# An antibody Fv against a bacterial DUF7660 protein

The starting design was an antibody Fv whose heavy and light chains both met the target, a bacterial DUF7660 domain-containing protein. The sequence used may be a single domain of that protein.

Target sequence: MDLHEQLAEVMDATTFLAFVHALAADKRANNAWENTNVEAFLDAAIAWAEVSEFGIRQGLSPSNPWAQFATFLYCGKIYE

Starting design: VH: EVQLVESGGGLVQPGGSLRLSCAASGFTQGIKKFHWVRQAPGKGLEWVARINPQDGNRRYADSVKGRFTISADTSKNTAYLQMNSLRAEDTAVYYCSRKIHSGGKIQEVWGQGTLVTVSS VL: DIQMTQSPSSLSASVGDRVTITCRASQDIEFFLAWYQQKPGKAPKLLIYSASNLESGVPSRFSGSRSGTDFTLTISSLQPEDFATYYCQQSDQYPYTFGQGTKVEIK

In silico complex, binder last:
């Protein structure tokens, strides 16, 4: 199951942690990350959260905060 | 208030070299990501390269890998594109761009472009 | 590389028309899709980021939507200043590929 598919499955702590394991493995495989240090990663995740109402503007539901948190971390990888 | 200005374009023969500059002004914060995007006459947009001075990460389109080098001088708030082994297909207007996030808002700034013509 | 296929390549429309431009990604890119407007001799201007979010200062007649890997830019009531070429771009993975563009012309 690829990273996009695992992200789409996030709904609780168990599926969230499975996604984070996959994200960490993705970094180790040296896939092309936009943000490659901790500061850049956090800045990107924060920027996304602030401009998107924590993903609500992109269709994420406040009733599933686990998906919001997982998307936050995914944006740390690729958000500019 | 924020601006990007490209310079360094011109006419060059195949196999030649040019160095483009992208000077940023009006920004209140330091090192930020810069992108180069090019557009051949009458054609669409093609992403070329990106630098993130914060982590030293550079990325290139396959069409320019090994020939172009992106760099930045944070003290001058300027990005550069060193173009070597130029080919006719590198003829294009070269734009630099930069995304800004501030106060929960997004802004993307583009320069007006600098023309590179590679011709015998 | 991710291919971004725009349709149509060109269209003719009148002021006041509703205009729809589509962009299909060759693989899943989540919401990491931007729409740009470009007028002759000018740099591109960002209209929509993250598939559906309006850039600051962009008129509300512009909107973006996503259905899977299909993305749509809509201009609800075309204005004279909207005659331009429109590009989509994905930013999910390198290289950040653009669509080939859609030219919107005066009918």
């Amino acid at each position: 199951m690829d990273l996009h598919e695992q992200l789409a499955e996030v709904m609780d702590a168990t599926t969230f942690l499975a996604f984070v394991h996959a994200l960490a493995a993705d970094k180790r495989a040296n896939n092309a990350w936009e943000n490659t240090n901790v500061e850049a990663f956090l800045d990107a995740a924060i920027a996304w959260a602030e401009v998107s109402e924590f993903g609500i503007r992109q269709g994420l539901s406040p009733s599933n905060p686990w998906a919001q948190f997982a998307t936050f971390l995914y944006c740390g990888k690729i958000y500019e | 208030e924020v601006q990007l200005v490209e310079s360094g374009g011109g006419l060059v023969q195949p196999g030649g070299s040019l160095r483009l500059s992208c000077a940023a002004s009006g920004f209140t914060q330091g090192i930020k990501k810069f992108h180069w995007v090019r557009q051949a006459p009458g054609k669409g947009l093609e992403w070329v390269a990106r630098i993130n001075p914060q982590d030293g990460n550079r990325r290139y389109a396959d069409s320019v890998k090994g020939r172009f080098t992106i760099s930045a001088d944070t003290s001058k708030n300027t990005a550069y594109l060193q173009m070597n082994s130029l080919r006719a297909e590198d003829t294009a207007v070269y734009y630099c761009s930069r995304k800004i996030h501030s106060g929960g808002k997004i802004q993307e700034v583009w320069g007006q472009g600098t023309l590179v013509t590679v011709s015998s | 590389d991710i291919q971004m296929t725009q349709s149509p390549s060109s269209l003719s429309a009148s002021v006041g028309d509703r205009v729809t431009i589509t962009c299909r990604a060759s693989q899943d890119i989540e919401f990491f899709l931007a729409w740009y407007q470009q007028k002759p001799g000018k740099a591109p201007k960002l209209l929509i980021y993250s598939a559906s979010n309006l850039e600051s200062g962009v008129p509300s007649r512009f909107s973006g939507s996503r259905s899977g890997t299909d993305f749509t830019l809509t201009i609800s009531s075309l204005q004279p200043e909207d005659f331009a070429t429109y590009y989509c771009q994905q930013s999910d993975q390198y290289p950040y590929t653009f669509g080939q563009g859609t030219k919107v012309e005066i009918k």

Numbering runs sequentially along each chain and follows no antibody scheme. All structures and binding effects here came from computation, not from measurement.

The heavy chain lay along the target loop from A32 to T36, where heavy K33 and R50 formed salt bridges with target E34. Heavy H35, K99 and H101 gathered around the target's terminal E80. The light chain covered a mostly helical face, with light F31 against target W48, Q58, T71 and C75, and light F32 against target Y74, C75 and I78. Light CDR-L3 reached target H4, Y74 and E34. Each new design was built on the best so far, called the working design, and compared with it.

## CDR-H2 and CDR-L1

The first design swapped Q to N at heavy position 54 and F to N at light position 31. Its affinity was predicted to fall, and it was set aside. Heavy Q54 had touched target A40 and hydrogen-bonded to D43, while light F31 had rested among target W48, Q58, T71 and C75. Neither asparagine could be placed reliably, so the contacts could not explain the result.

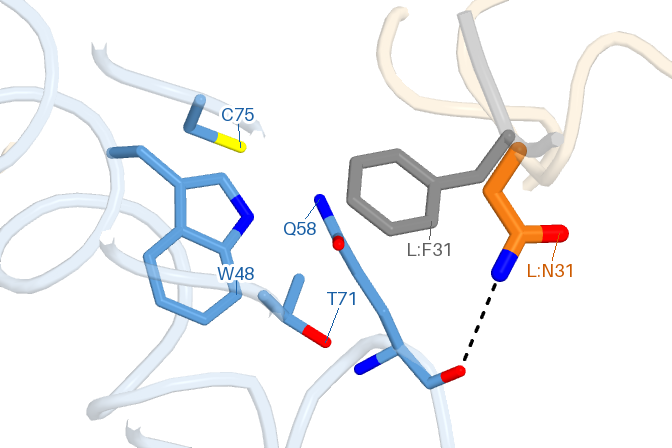
F to N at light position 31, with the old side chain in gray, the new one in orange and target W48, Q58, T71 and C75 in blue. Each close-up shows one of several predicted models, with close polar atoms joined by dashes; the discussion ignores those that don't recur across predictions.

Carrying N to Y at heavy position 52, the binder was expected to attach about as firmly as before. The asparagine had only grazed target E34, N35 and A40. The tyrosine settled against A40, but so small a partner probably offered the ring little to bury. The swap was not kept.

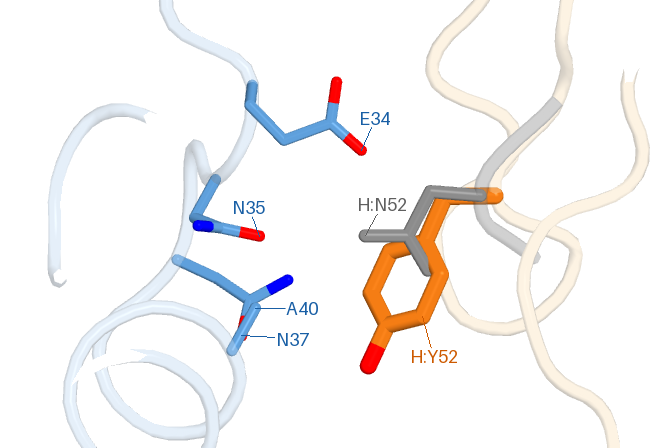
N to Y at heavy position 52, beside target E34, N35, N37 and A40.

For E to L at light position 30, predicted binding moved upward. The glutamate had touched target H4, whereas leucine also reached Y74, and nearby light D28 gained hydrogen bonding to H4. A nonpolar side chain probably suited these rings better than a charge that is costly to shield from water. This became the working design.

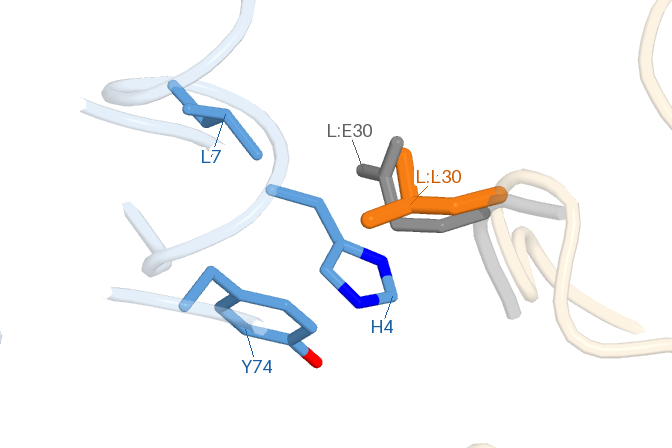
E to L at light position 30, beside target H4, L7 and Y74.

With L to I at light position 30 and F to M at light position 32, computed affinity stayed put. Isoleucine preserved the contacts with target H4 and Y74. Methionine held on to target I78 and traded Y74 and C75 for Y79, so a flexible hydrophobic chain apparently could stand in for the ring. Neither swap was retained.

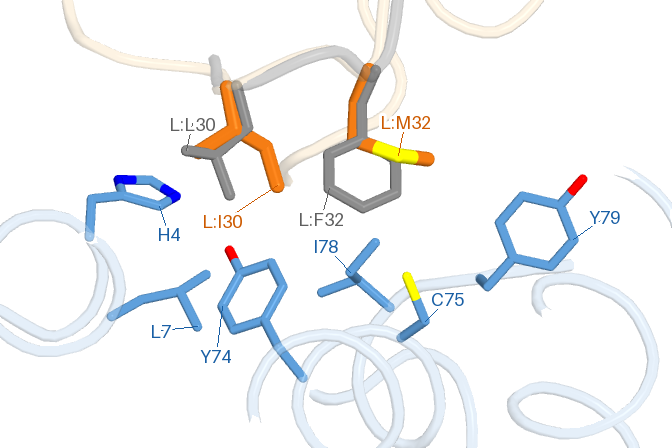
F to M at light position 32 and L to I at light position 30, with target H4, L7, Y74, C75, I78 and Y79.

## Around target E34, E80 and R57

Carrying Y to R at light position 96, the Fv was predicted to be a stronger binder than the working design. The tyrosine had hydrogen-bonded to target E34 and E80. Arginine formed salt bridges with both and still lay against E80, so matching their negative charge was the likely benefit. The swap was carried forward.

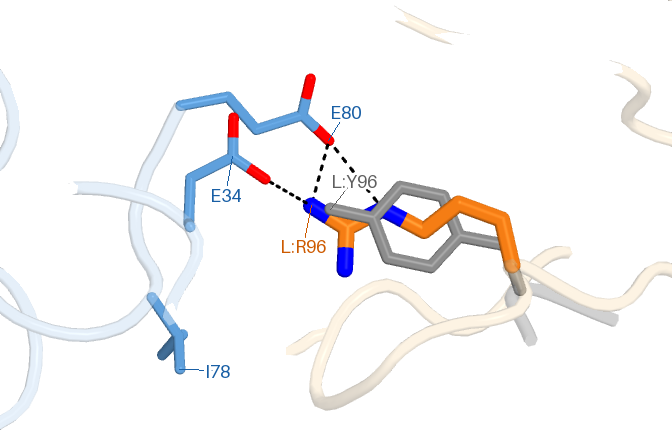
Y to R at light position 96, with target E34, I78 and E80.

When the binder took D to S at heavy position 55 and F to I at light position 32, its modelled affinity fell. Serine still hydrogen-bonded to target T36, but lost the aspartate's backbone bond there and its contact with N37. Isoleucine touched only target I78, giving up Y74 and C75. Heavy Q54 and R59 also lost hydrogen bonds. Either smaller side chain could have been responsible, and both were dropped.

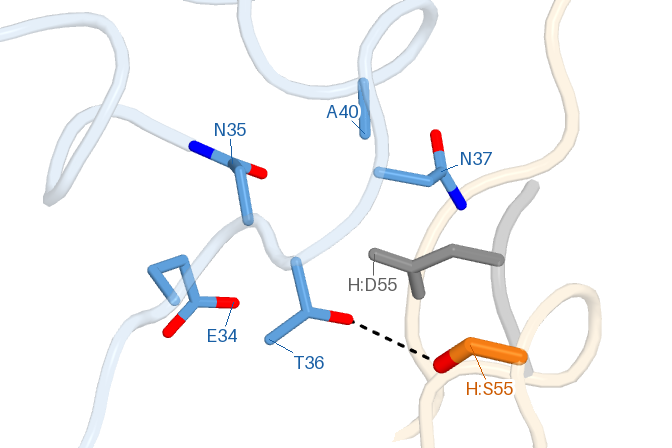
D to S at heavy position 55, beside target E34, N35, T36, N37 and A40.

With N to I at light position 53 and Y to F at light position 94, the binder was expected to attach more firmly. Isoleucine kept the asparagine's contact with target R57 and added target S52. Phenylalanine gave up the tyrosine's hydrogen bond to target E34 but stayed against it and reached A32. Broader nonpolar contact may have helped at either site. Both swaps entered the working design.

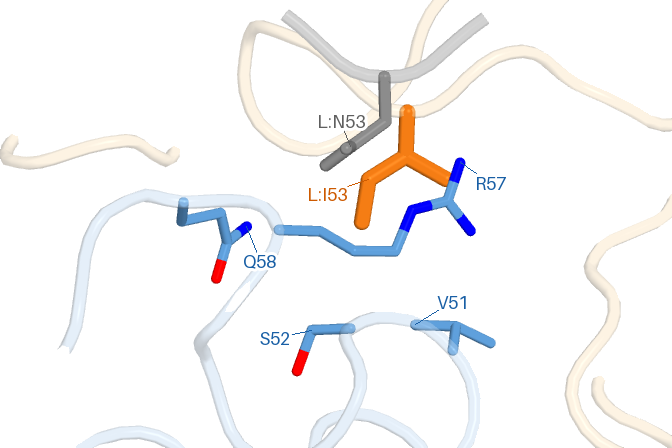
N to I at light position 53, with target V51, S52, R57 and Q58.

## The light chain on the helical face

For I to L at light position 29 and F to L at light position 31, predicted binding went sharply downward, and the design was discarded. Light position 29 only brushed target H4 with either residue. At light position 31, leucine retained target Q58 but lost W48, T71 and C75. The missing ring was the likelier cause, though it was not tested alone.

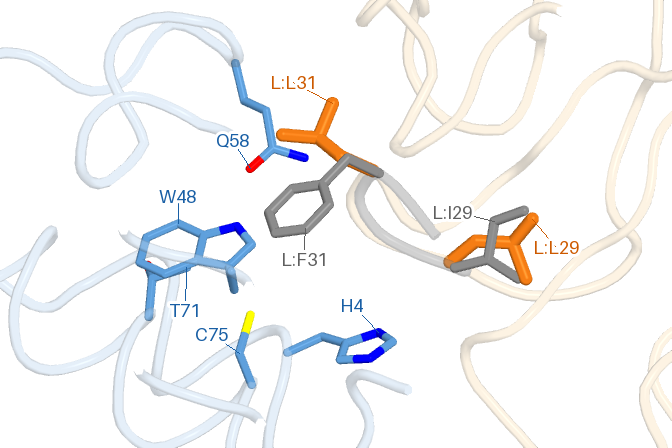
F to L at light position 31 and I to L at light position 29, with target H4, W48, Q58, T71 and C75.

With S to R at light position 91 and D to V at light position 92, computed affinity decreased steeply. The arginine, like the serine, hardly met target I78 or E80 and formed no salt bridge. Valine could not make the aspartate's hydrogen bonds to target H4 and Y74, and only skimmed Y74 and I78. Lost bonds, an unpaired charge or both may have hurt, and neither swap was kept.

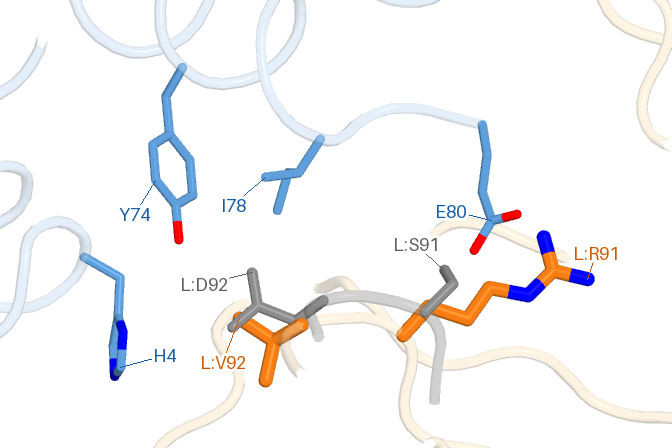
D to V at light position 92 and S to R at light position 91, with target H4, Y74, I78 and E80.

Carrying L to T at light position 30 and S to D at light position 52, the Fv was predicted to be a far weaker binder. The smaller, more polar threonine kept target H4 but lost Y74. Aspartate lost the serine's hydrogen bond to the backbone of target R57 and formed no salt bridge in exchange. Both losses plausibly mattered, and the working design stood.

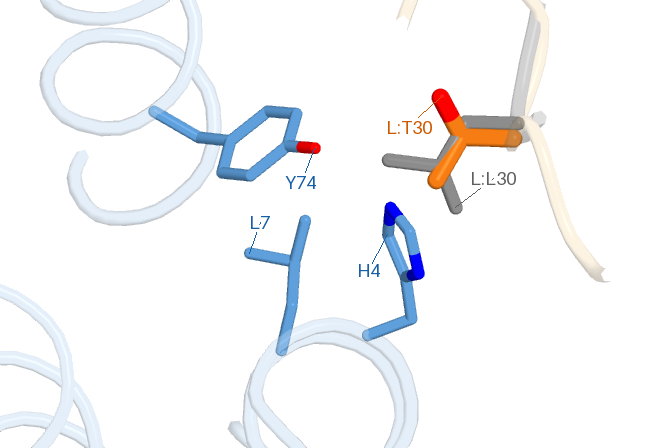
L to T at light position 30, beside target H4, L7 and Y74.

When the binder carried I to V at light position 29, its predicted affinity held steady. Both residues sat at the fringe of target H4, so trimming the side chain probably removed little. A backbone hydrogen bond from light D28 to H4 disappeared without evident cost. The isoleucine stayed.

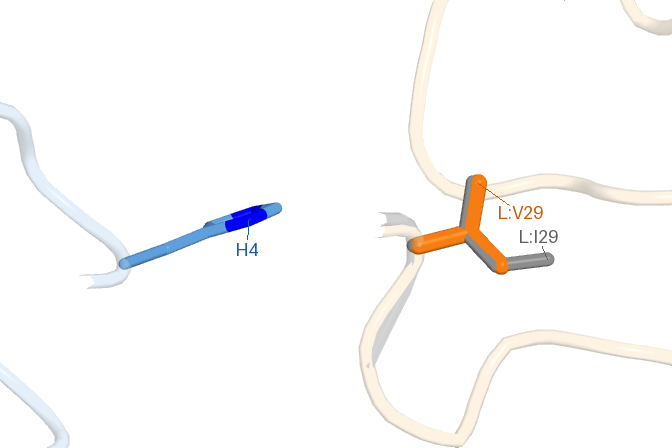
I to V at light position 29, near target H4.

With I to T at light position 29 and L to F at light position 54, the binder was expected to attach with about equal firmness. Threonine remained marginal to target H4, and phenylalanine lost the leucine's faint contact with target R57. Light I53 slipped off R57, while light Y49 gained a bond to the backbone of target E80. Both swapped positions appeared peripheral, and neither change was adopted.

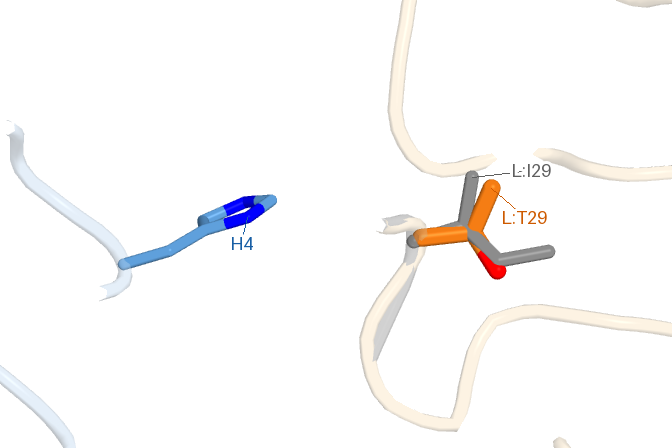
I to T at light position 29, near target H4.

## The CDR-H2 and CDR-L2 edges

For I to L at heavy position 31 and Q to D at heavy position 54, predicted binding moved in neither direction. Heavy position 31 had no lasting target contact either way. Aspartate gave up the glutamine's contact with target A40 and its hydrogen bonds to N37 and D43. Those interactions therefore seemed dispensable, which pointed to light position 31 as the likelier problem in the first design. The working design was unchanged.

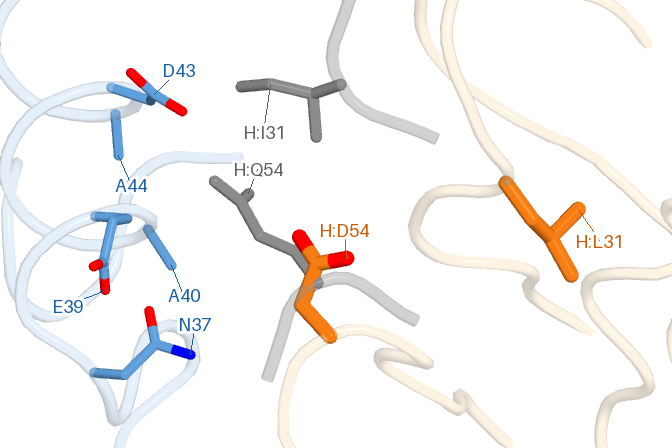
Q to D at heavy position 54 and I to L at heavy position 31, with target N37, E39, A40, D43 and A44.

With R to L at heavy position 59 and I to V at light position 53, modelled affinity stayed about level. Leucine lost the arginine's hold on target A32 and the W33 backbone, but heavy N57 picked up a bond to that backbone, perhaps compensating. Valine kept target R57 and let go of target S52. Neither swap was taken up.

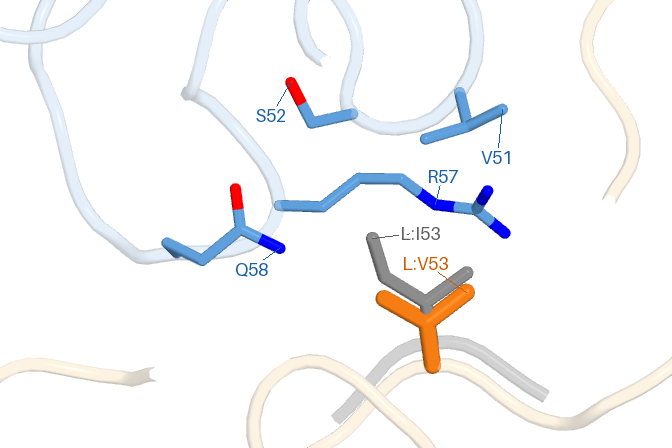
I to V at light position 53, with target V51, S52, R57 and Q58.

Carrying F to I at heavy position 34 and S to N at light position 52, the Fv was predicted to be a stronger binder. Heavy position 34 stayed clear of the target, and the asparagine bonded to the target R57 backbone as serine had, so direct contacts did not explain the gain. The effect may have been indirect, since heavy H35 and H101 closed against target E80 and heavy R50 regained a bond to the E34 backbone. Both swaps were carried forward.

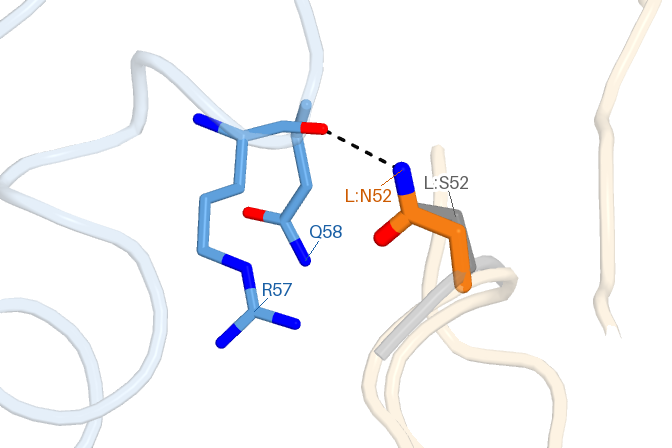
S to N at light position 52, beside target R57 and Q58.

## The light chain near target R57 and H4

When the binder took L to I at light position 30 and N to D at light position 52, its computed affinity fell, and the design was set aside. Isoleucine again kept target H4 and Y74, while aspartate again lost the bond to the target R57 backbone. Aspartate was the likelier cause, perhaps because its side chain, unlike serine or asparagine, cannot donate a hydrogen bond.

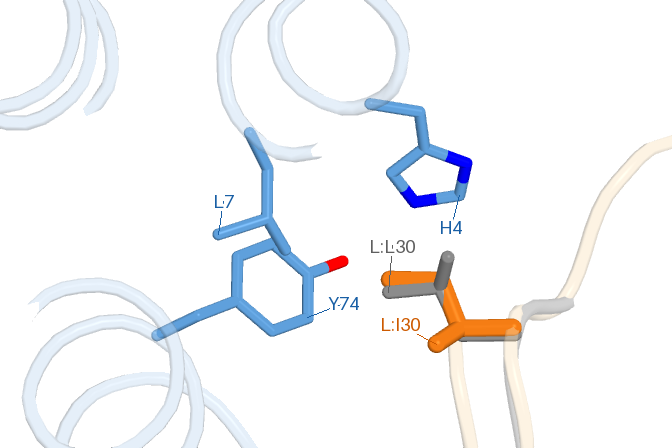
L to I at light position 30, beside target H4, L7 and Y74.

With Y to R at light position 49 and D to L at light position 92, the binder was expected to attach less firmly. Arginine kept the framework tyrosine's bond to the target E80 backbone but lost its packing against Y79 and E80. Leucine touched target H4 and Y74 without the aspartate's hydrogen bonds, and heavy K33 and H35 lost contact with E80. Either site could have accounted for the decline, and both swaps were dropped.

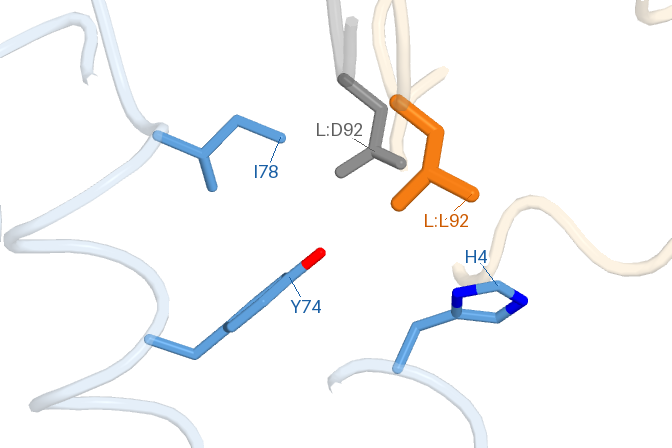
D to L at light position 92, with target H4, Y74 and I78.

## What the target wants from a binder

The best design overall carried F to I at heavy position 34 and, in the light chain, E to L at 30, S to N at 52, N to I at 53, Y to F at 94 and Y to R at 96. It was predicted to bind far better than the start, with a confidently modelled interface.

Final design: VH: EVQLVESGGGLVQPGGSLRLSCAASGFTQGIKKIHWVRQAPGKGLEWVARINPQDGNRRYADSVKGRFTISADTSKNTAYLQMNSLRAEDTAVYYCSRKIHSGGKIQEVWGQGTLVTVSS VL: DIQMTQSPSSLSASVGDRVTITCRASQDILFFLAWYQQKPGKAPKLLIYSANILESGVPSRFSGSRSGTDFTLTISSLQPEDFATYYCQQSDQFPRTFGQGTKVEIK

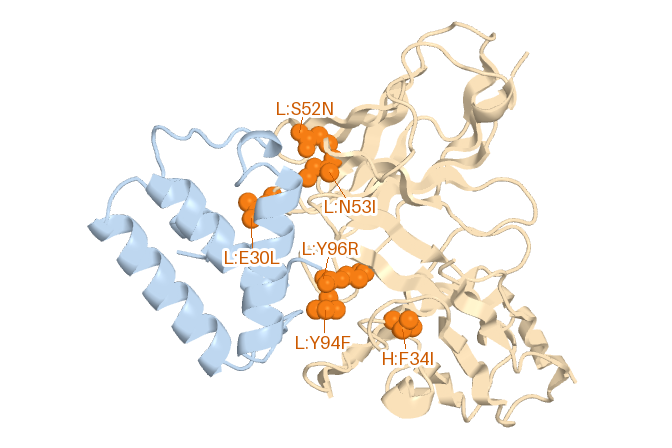
The whole final complex, with the target in pale blue, the binder in pale orange and the side chains that differ from the start as orange spheres.

The predictions favored positive charge placed where it could pair with target E34 and E80. Light R96 bridged both, alongside heavy K33 and R50 at E34 and heavy H35, K99 and H101 at E80. On the helical face they favored leucine or isoleucine at light 30, phenylalanine at light 31 and a long or aromatic hydrophobic residue at light 32. Light 30 and 96 gave the only gains traced to single swaps.

Evidence from paired swaps supported aspartate at light 92 for bonding to target H4 and Y74, serine or asparagine at light 52 for the target R57 backbone, and nonpolar residues at light 53 and 94. Light 29 and heavy 52, 54 and 59 tolerated some change.

The predictions argued against smaller side chains at light 31, aspartate at light 52 and nonpolar residues at light 92. Arginine at light 49 or 91, where it formed no salt bridge, also appeared only in designs predicted to bind more weakly.